Substitutions in an antibody Fv against an anti-sigma factor antagonist

The target is an anti-sigma factor antagonist from Cytophagales: MKITQQSTESTLTLSLDGELDASSSVLLDTELSKPEILNNQKVLIDCRQLNYISSAGLGVFISHLQTFQDAGVKLVFFNMQDKVHNVFEILGLDSLMTIVPSEVEAVAV

The starting Fv, numbered sequentially along each chain, is: VH: QITLKESGPTLVKPTQTLTLTCTFSGFSATDGNVAISWIRQPPGKALEWLASILLIDVKNYNPSLKSRLTVTKDTSKNQVVLTMTNMDPVDTATYYCARSDLFYFAYWGQGTLVTVSS VL: DIQMTQSPSSLSTSVGDRVTITCRASQDIDDFLAWYQQKPGKAPKLLIYDADTLESGVASRFSGSGSGTDFTFTISSLQPEDVATYFCQQYYSKVRTFGQGTKLEIK

The two are predicted to dock like this:
């Protein structure tokens, strides 16, 4: 899996390309654990090229939710493929996480 | 070693509320992708999923039974509690608690038979 | 709800035989399927997840295959300790549902 990023003054976008599994989740966890990530108002996760997510991969996002909430940083997912979106829905996490269809909507959050 | 054990009454009268407790050990309650689920099996019939609670306190209920079910957790006691209201003889079943890593049920308690009769 | 239909409902065969059990989903569930073994009076035991992945500690004579709507569970060489009821379970939807089971016996 490859992670690329784009920054604006207050928004960081992480683009995920490939499969998020137990081995690749370390890369994501490293990015989300950086202290400077909390200097953003929003962190956007572009899921257009995310083809698979395992329970271990999903767990990385779950483990960071409280930290982002406590810091007032919005975590927003967008462009999610139906198969990947279904994994979030299976667990009821779509009610806990901010998932929107498009980048325009993600920026507007 | 991961263990789960169901406890609660084995006989309940119609209209009463059933309260079952799942006590678990051998894993950390801080792993956000762990869920504790309640599944029942009427005698001679298929298993039926009732409810799940993620250790981050996200709750999922079987929609056919949602109005009758409540699941809660007490992380300090390593317990998950199921409450099922308005019990009826058709609810007679073995009730299991199980652990999942979000999707399927890898670890099960021994089950407890709950009989609903007057 | 997604219905899971197993075939056959019961099966009697000999030690050493190949056993095949099928499970059909009422809609496409990708590979979001597990297989369980349940002996009388016992809790189910997970054997296979994601249609074809063997759970840790499970004997290699057990295998699974399929995707979409049609799934197959196989015991390559039946052993006496394999007498049990076998269930499939889908987790494609939030409402997990189980097959009615296949009772396996030895002649």
């Amino acid at each position: 899996m490859k992670i690329t990023q784009q920054s604006t003054e207050s928004t960081l976008t992480l683009s995920l390309d490939g499969e998020l599994d137990a081995s690749s989740s370390v890369l994501l966890d490293t990015e989300l654990s950086k202290p400077e990530i909390l200097n953003n108002q929003k962190v956007l996760i572009d899921c257009r090229q995310l083809n698979y997510i395992s329970s271990a991969g999903l767990g990385v996002f779950i483990s960071h939710l409280q930290t982002f909430q406590d810091a007032g940083v919005k975590l927003v997912f967008f462009n999610m493929q139906d198969k990947v979106h279904n994994v979030f829905e299976i667990l009821g996490l779509d009610s806990l996480m901010t998932i929107v269809p498009s980048e325009v909507e993600a920026v507007a959050v | 070693q991961i263990t789960l054990k169901e406890s609660g009454p084995t006989l309940v009268k119609p209209t009463q509320t059933l309260t079952l407790t799942c006590t678990f050990s051998g894993f950390s309650a801080t792993d956000g992708n762990v869920a504790i689920s309640w599944i029942r099996q009427p005698p001679g019939k298929a298993l039926e999923w009732l409810a799940s609670i993620l250790l981050i306190d996200v709750k999922n209920y079987n929609p056919s039974l949602k109005s009758r079910l409540t699941v809660t957790k007490d992380t300090s006691k390593n317990q998950v509690v199921l409450t099922m209201t308005n019990m009826d003889p058709v609810d007679t079943a073995t009730y299991y608690c199980a652990r999942s890593d979000l999707f399927y049920f890898a670890y099960w308690g021994q089950g407890t038979l709950v009989t609903v009769s007057s | 709800d997604i219905q899971m239909t197993q075939s056959p409902s019961s099966l009697s065969t000999s030690v050493g035989d190949r056993v095949t059990i099928t499970c059909r989903a009422s809609q496409d569930i990708d590979d979001f399927l597990a297989w369980y073994q349940q002996k009388p009076g016992k809790a189910p035991k997970l054997l296979i997840y994601d249609a074809d992945t063997l759970e840790s500690g499970v004997a290699s004579r057990f295998s699974g295959s399929g995707s979409g709507t049609d799934f197959t569970f196989t015991i390559s060489s039946l052993q006496p300790e394999d007498v049990a009821t076998y269930f499939c379970q889908q987790y494609y939807s939030k409402v997990r549902t189980f097959g009615q089971g296949t009772k396996l016996e030895i002649k």

All structures, and all judgments of stronger, weaker or unchanged binding, are computed rather than measured.

The first step combines VH I56W and VH L102Y. Against the target, this variant is predicted to perform worse than the parent sequence, the best design so far. In the parent, VH I56 rests on target I62, and VH L102 on target S55, L58 and L91. The variant cannot be placed reliably. Its rings may crowd these contacts, though either substitution could be responsible.

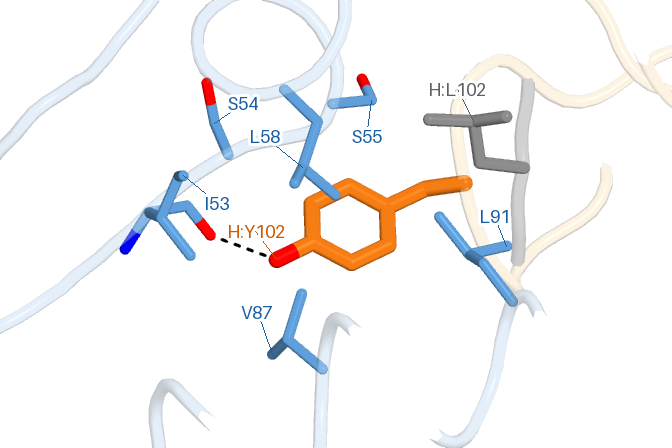
VH L102Y beside target S55, L58 and L91, with the old side chain gray, the new one orange and target residues blue. In every panel, a dashed line is a polar contact in that particular model; a bond that most other predictions lack is treated as absent in the text.

With VH L102F and VL D50E, predicted affinity about matches that of the parent sequence, which is retained. The phenylalanine keeps target S55 and L91 but loses L58, while VH I56 gains target L96. Either acid at VL 50 only grazes target Y52. A ring can evidently fit at VH 102, with no net benefit in this pairing.

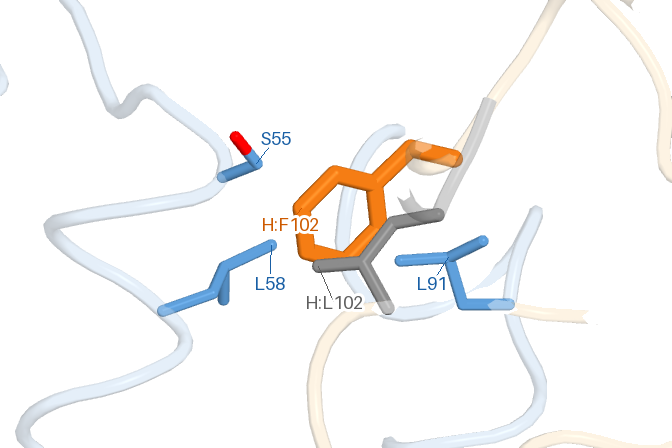
VH L102F with target S55, L58 and L91.

VH I56Y alone is likely a setback. The CDR-H2 isoleucine meets target I62 in an aliphatic contact, and no dependable pose emerges with tyrosine. As with the earlier tryptophan, a large ring may fit poorly here.

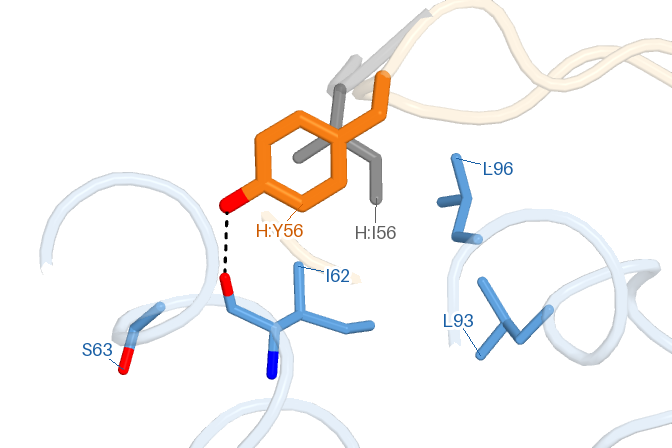
VH I56Y near target I62, L93 and L96.

VH V58R appears in the model to impair binding. The valine lies against target G92 and L96, whereas the variant's placement is uncertain. A long, charged side chain probably suits this nonpolar patch poorly.

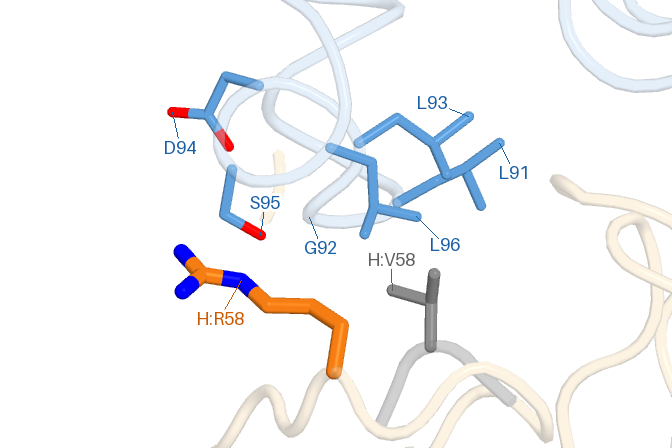
VH V58R alongside target G92, D94 and L96.

Within the binder, VH N60S with VL Y92V decreases predicted affinity. VH N60 hydrogen-bonds to the backbone of target L91, and the VL Y92 backbone bonds to target N86. Serine may be too short to keep the first bond, but without a trustworthy pose or separate substitutions, the cause stays open.

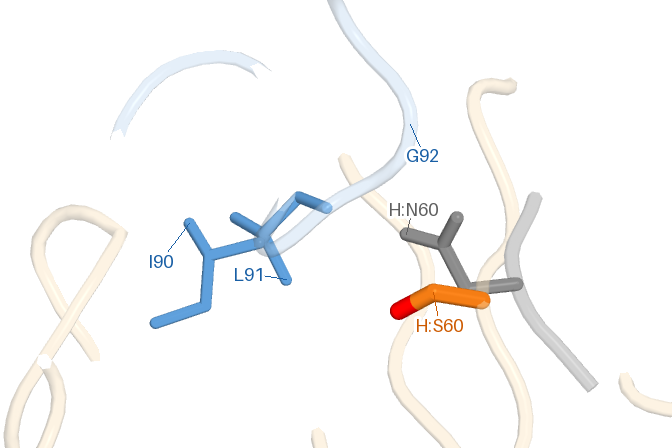
VH N60S with target I90, L91 and G92.

Where VL K94Y is made, predicted affinity slips. The CDR-L3 lysine only brushes target E89, I90 and G92, and the variant has no reliable pose, so the contacts do not explain the loss.

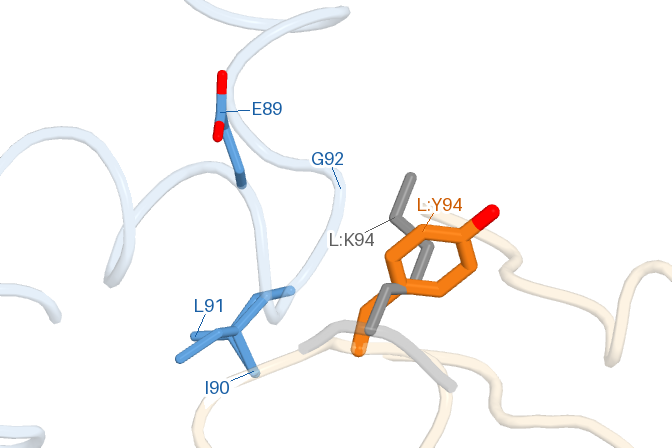
VL K94Y, laid onto the parent's pose, near target E89, I90 and G92.

The variant with VH N60F and VL F32W is expected to perform worse than the parent sequence. Phenylalanine cannot reproduce the asparagine's hydrogen bond to target L91, and tryptophan enlarges a ring that sits on target I90. Either could matter, and the new contacts cannot be assigned.

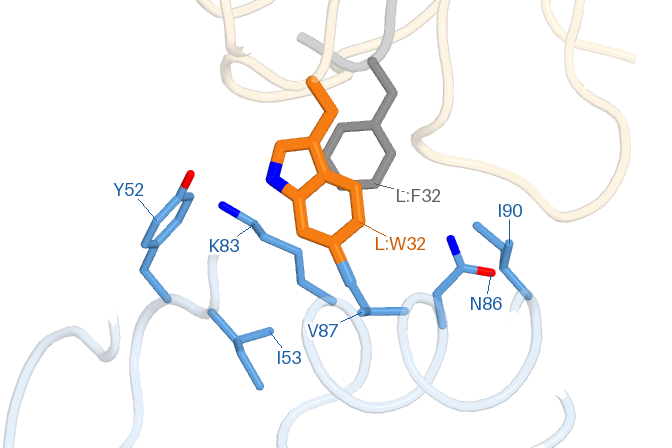
VL F32W near target K83, N86, V87 and I90.

With VH N60R and VL K94R, computed affinity falls, again without a dependable structure. Arginine can donate hydrogen bonds, but may be too long to meet the target L91 backbone as VH N60 does. All three replacements of that asparagine have fared worse, although each had a companion substitution.

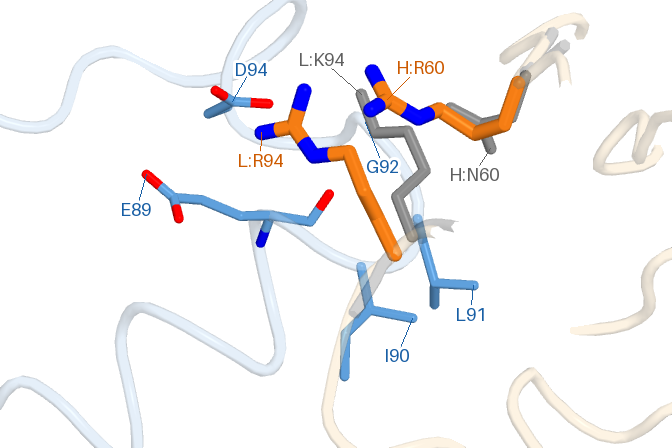
VH N60R and VL K94R with target E89, I90, L91 and G92.

VH N33L with VL K94Y is likely a setback. VH N33 bonds to the backbone of target S55 and touches target G59, while the variant's contacts are unresolved. Because VL K94Y is unfavorable alone, this step says little about leucine at VH 33.

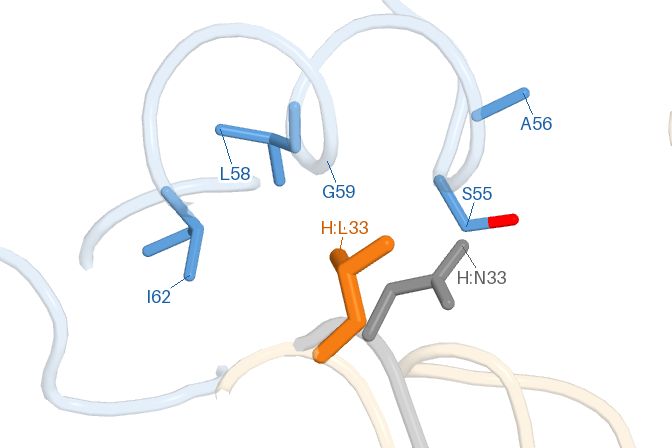
VH N33L beside target S55, L58 and G59.

VH L102T appears to weaken modelled binding. The CDR-H3 leucine covers target S55, L58 and L91, and the threonine variant finds no convincing placement. Since phenylalanine is tolerated and the tyrosine-containing pair fares worse, this position probably prefers a sizeable, wholly nonpolar side chain.

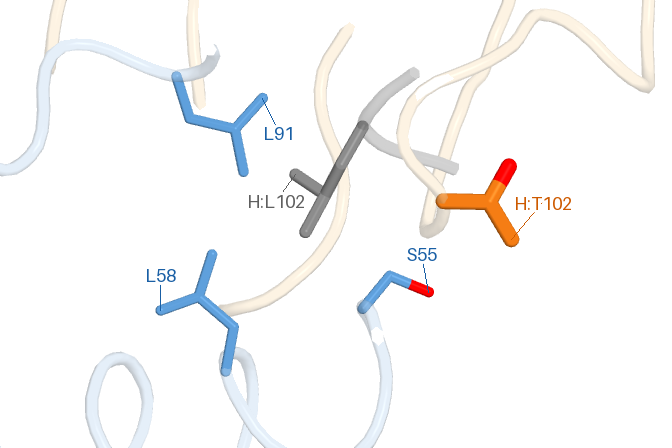
VH L102T with target S55, L58 and L91.

Together, VL F32R and VL S93L leave predicted affinity about the same, so the starting design remains the parent sequence. VL 32 trades packing on target I90 for a hydrogen bond to target N86, while VL Y92 loses its own bond to that asparagine. VL 93 skims target I90 either way. The gains and losses may simply cancel.

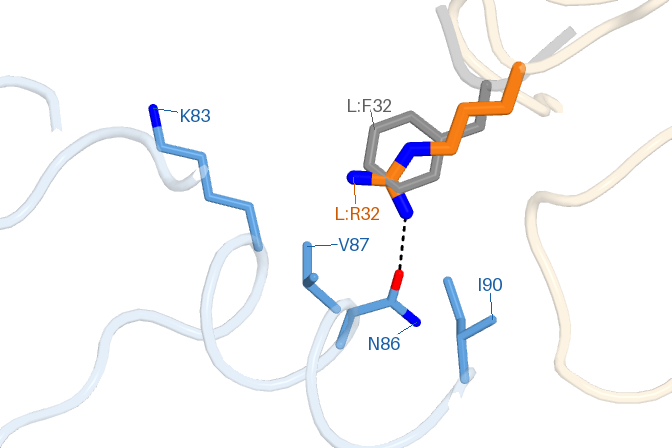
VL F32R near target N86, V87 and I90.

Where VH N33V is made, predicted affinity climbs, and this variant becomes the parent sequence. Valine bonds to the target S55 backbone through its own backbone, and packs against target L58 and I62 in place of G59. VH L102 gives up its contact with target L58. A compact nonpolar residue plausibly suits this hydrophobic helix face, especially as the hydrogen bond needs no polar side chain.

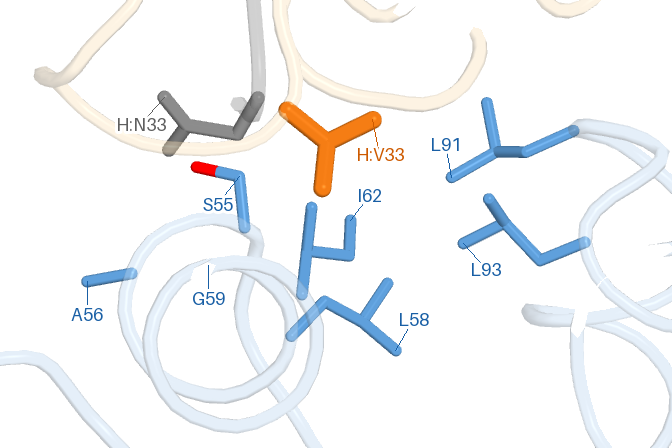
VH N33V with target S55, L58, G59 and I62.

Against the target, the variant adding VH F103L and VL Y91L is predicted to perform better, and both substitutions are kept. VH 103 holds on to target I90 but loses V87, while VL 91, previously just touching target I90, now also grazes N86. Elsewhere, VL D30 gains packing on target K83, and VL K94 on target E89 and I90. Smaller side chains may let neighboring loops settle closer, though neither substitution can be credited alone.

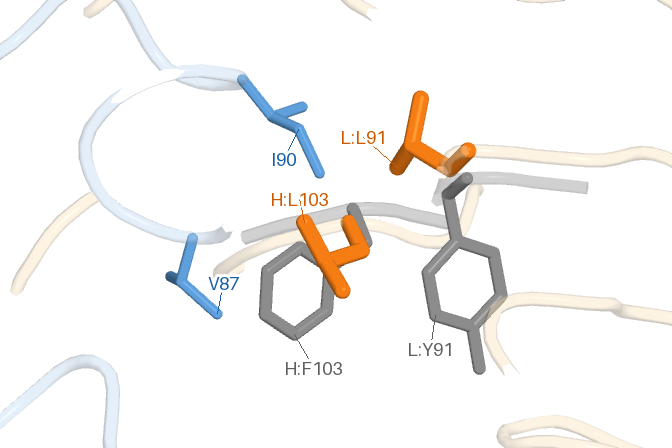
VH F103L and VL Y91L near target V87 and I90.

With VH A35Q and VL V95P, computed affinity rises, and both pass into the parent sequence. Neither original residue has a steady target contact. The glutamine now just reaches target L91, and the proline still has none. Nearby, VL R96 gains packing on target I90 and a hydrogen bond to its backbone, and VL Y92 gains packing on target N86. Three contacts drop out: the VH V33 bond to target S55, VH L103 on target I90, and VL K94 on target E89. The benefit may be indirect, perhaps through proline restricting CDR-L3 or glutamine filling space.

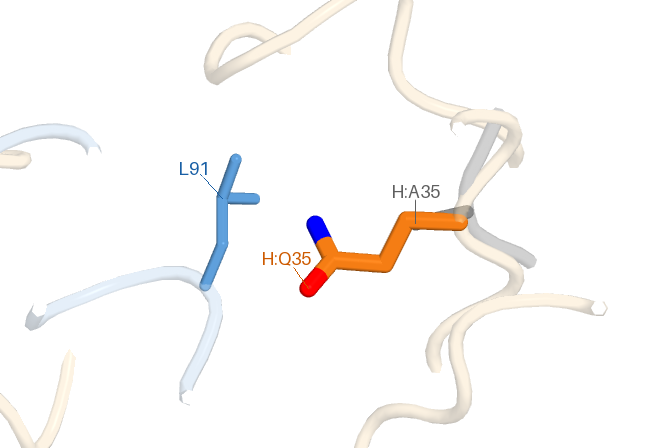
VH A35Q beside target L91.

VH A106D with VL R96Q is likely an improvement, and both are carried forward. VH 106 makes no lasting target contact before or after. The glutamine keeps the packing on target I90 but loses the arginine's hydrogen bond, while VH V33 gains target L91. These contacts do not clearly account for the gain.

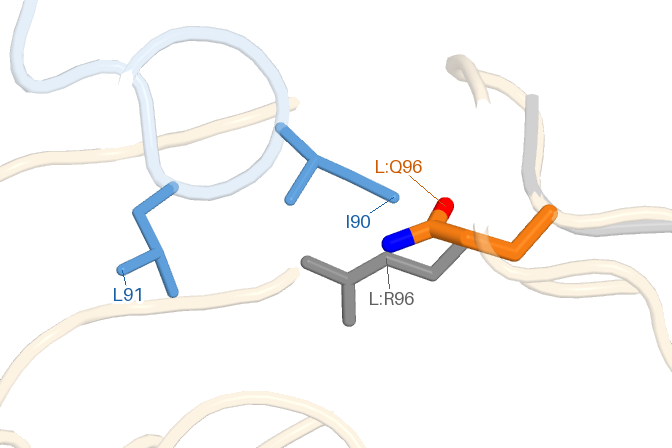
VL R96Q with target I90 and L91.

Restoring two starting residues, VH V33N with VL P95V, appears to impair modelled binding severely, so the parent sequence stands. In this parent, VH V33 again shows a backbone bond to target S55 and packs against target L58 and L91. Asparagine bonds to target S55 and touches G59, but abandons both leucines. VL 95 still has no steady contact, yet VL Q96 loses target I90, and VL K94 trades its bond to the target E89 backbone for packing. Polar bonding seems a poor exchange for hydrophobic contact, although a changed CDR-L3 shape may share the blame.

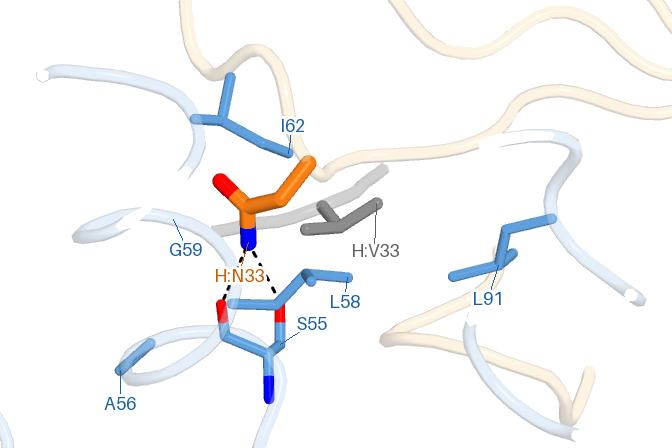
VH V33N near target S55, L58, G59 and L91.

The best design, predicted to be far better than the start, carries VH N33V, A35Q, F103L and A106D with VL Y91L, V95P and R96Q: VH: QITLKESGPTLVKPTQTLTLTCTFSGFSATDGVVQISWIRQPPGKALEWLASILLIDVKNYNPSLKSRLTVTKDTSKNQVVLTMTNMDPVDTATYYCARSDLLYFDYWGQGTLVTVSS VL: DIQMTQSPSSLSTSVGDRVTITCRASQDIDDFLAWYQQKPGKAPKLLIYDADTLESGVASRFSGSGSGTDFTFTISSLQPEDVATYFCQQLYSKPQTFGQGTKLEIK

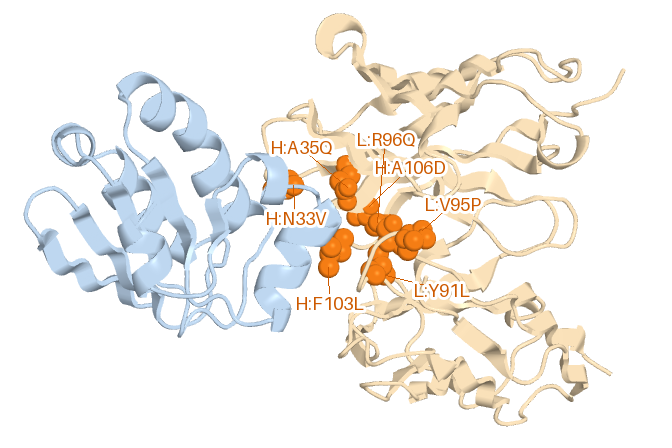
The final complex, with the target pale blue, the binder pale orange and side chains that differ from the start as orange spheres.

The predictions favor a binder that covers the target's hydrophobic helix surfaces with mostly aliphatic side chains. In the confidently modelled final interface, VH V33 meets target L58 and L91, VH L54 meets L91 and L93, VH I56 meets I62, VH V58 meets G92 and L96, and VH L102 meets S54, S55 and V87. VH Q35 also rests on target L91, VL F32 on target K83 and V87, and VL K94 and Q96 on target I90.

Polar contacts complete the site. VH N60 and VL K94 bond to the target backbone at L91 and E89 respectively, VH D101 bonds to target S55, the VL Y92 backbone bonds to target N86, and VL D31 forms a salt bridge with target K83.

Valine at VH 33 is the only gain isolated by a single substitution. The leucines at VH 103 and VL 91, VH Q35 with VL P95, and VH D106 with VL Q96 are favored as pairs. The predictions argue against large rings at VH 56, arginine at VH 58, threonine at VH 102 and tyrosine at VL 94, and, less certainly, against replacing VH N60.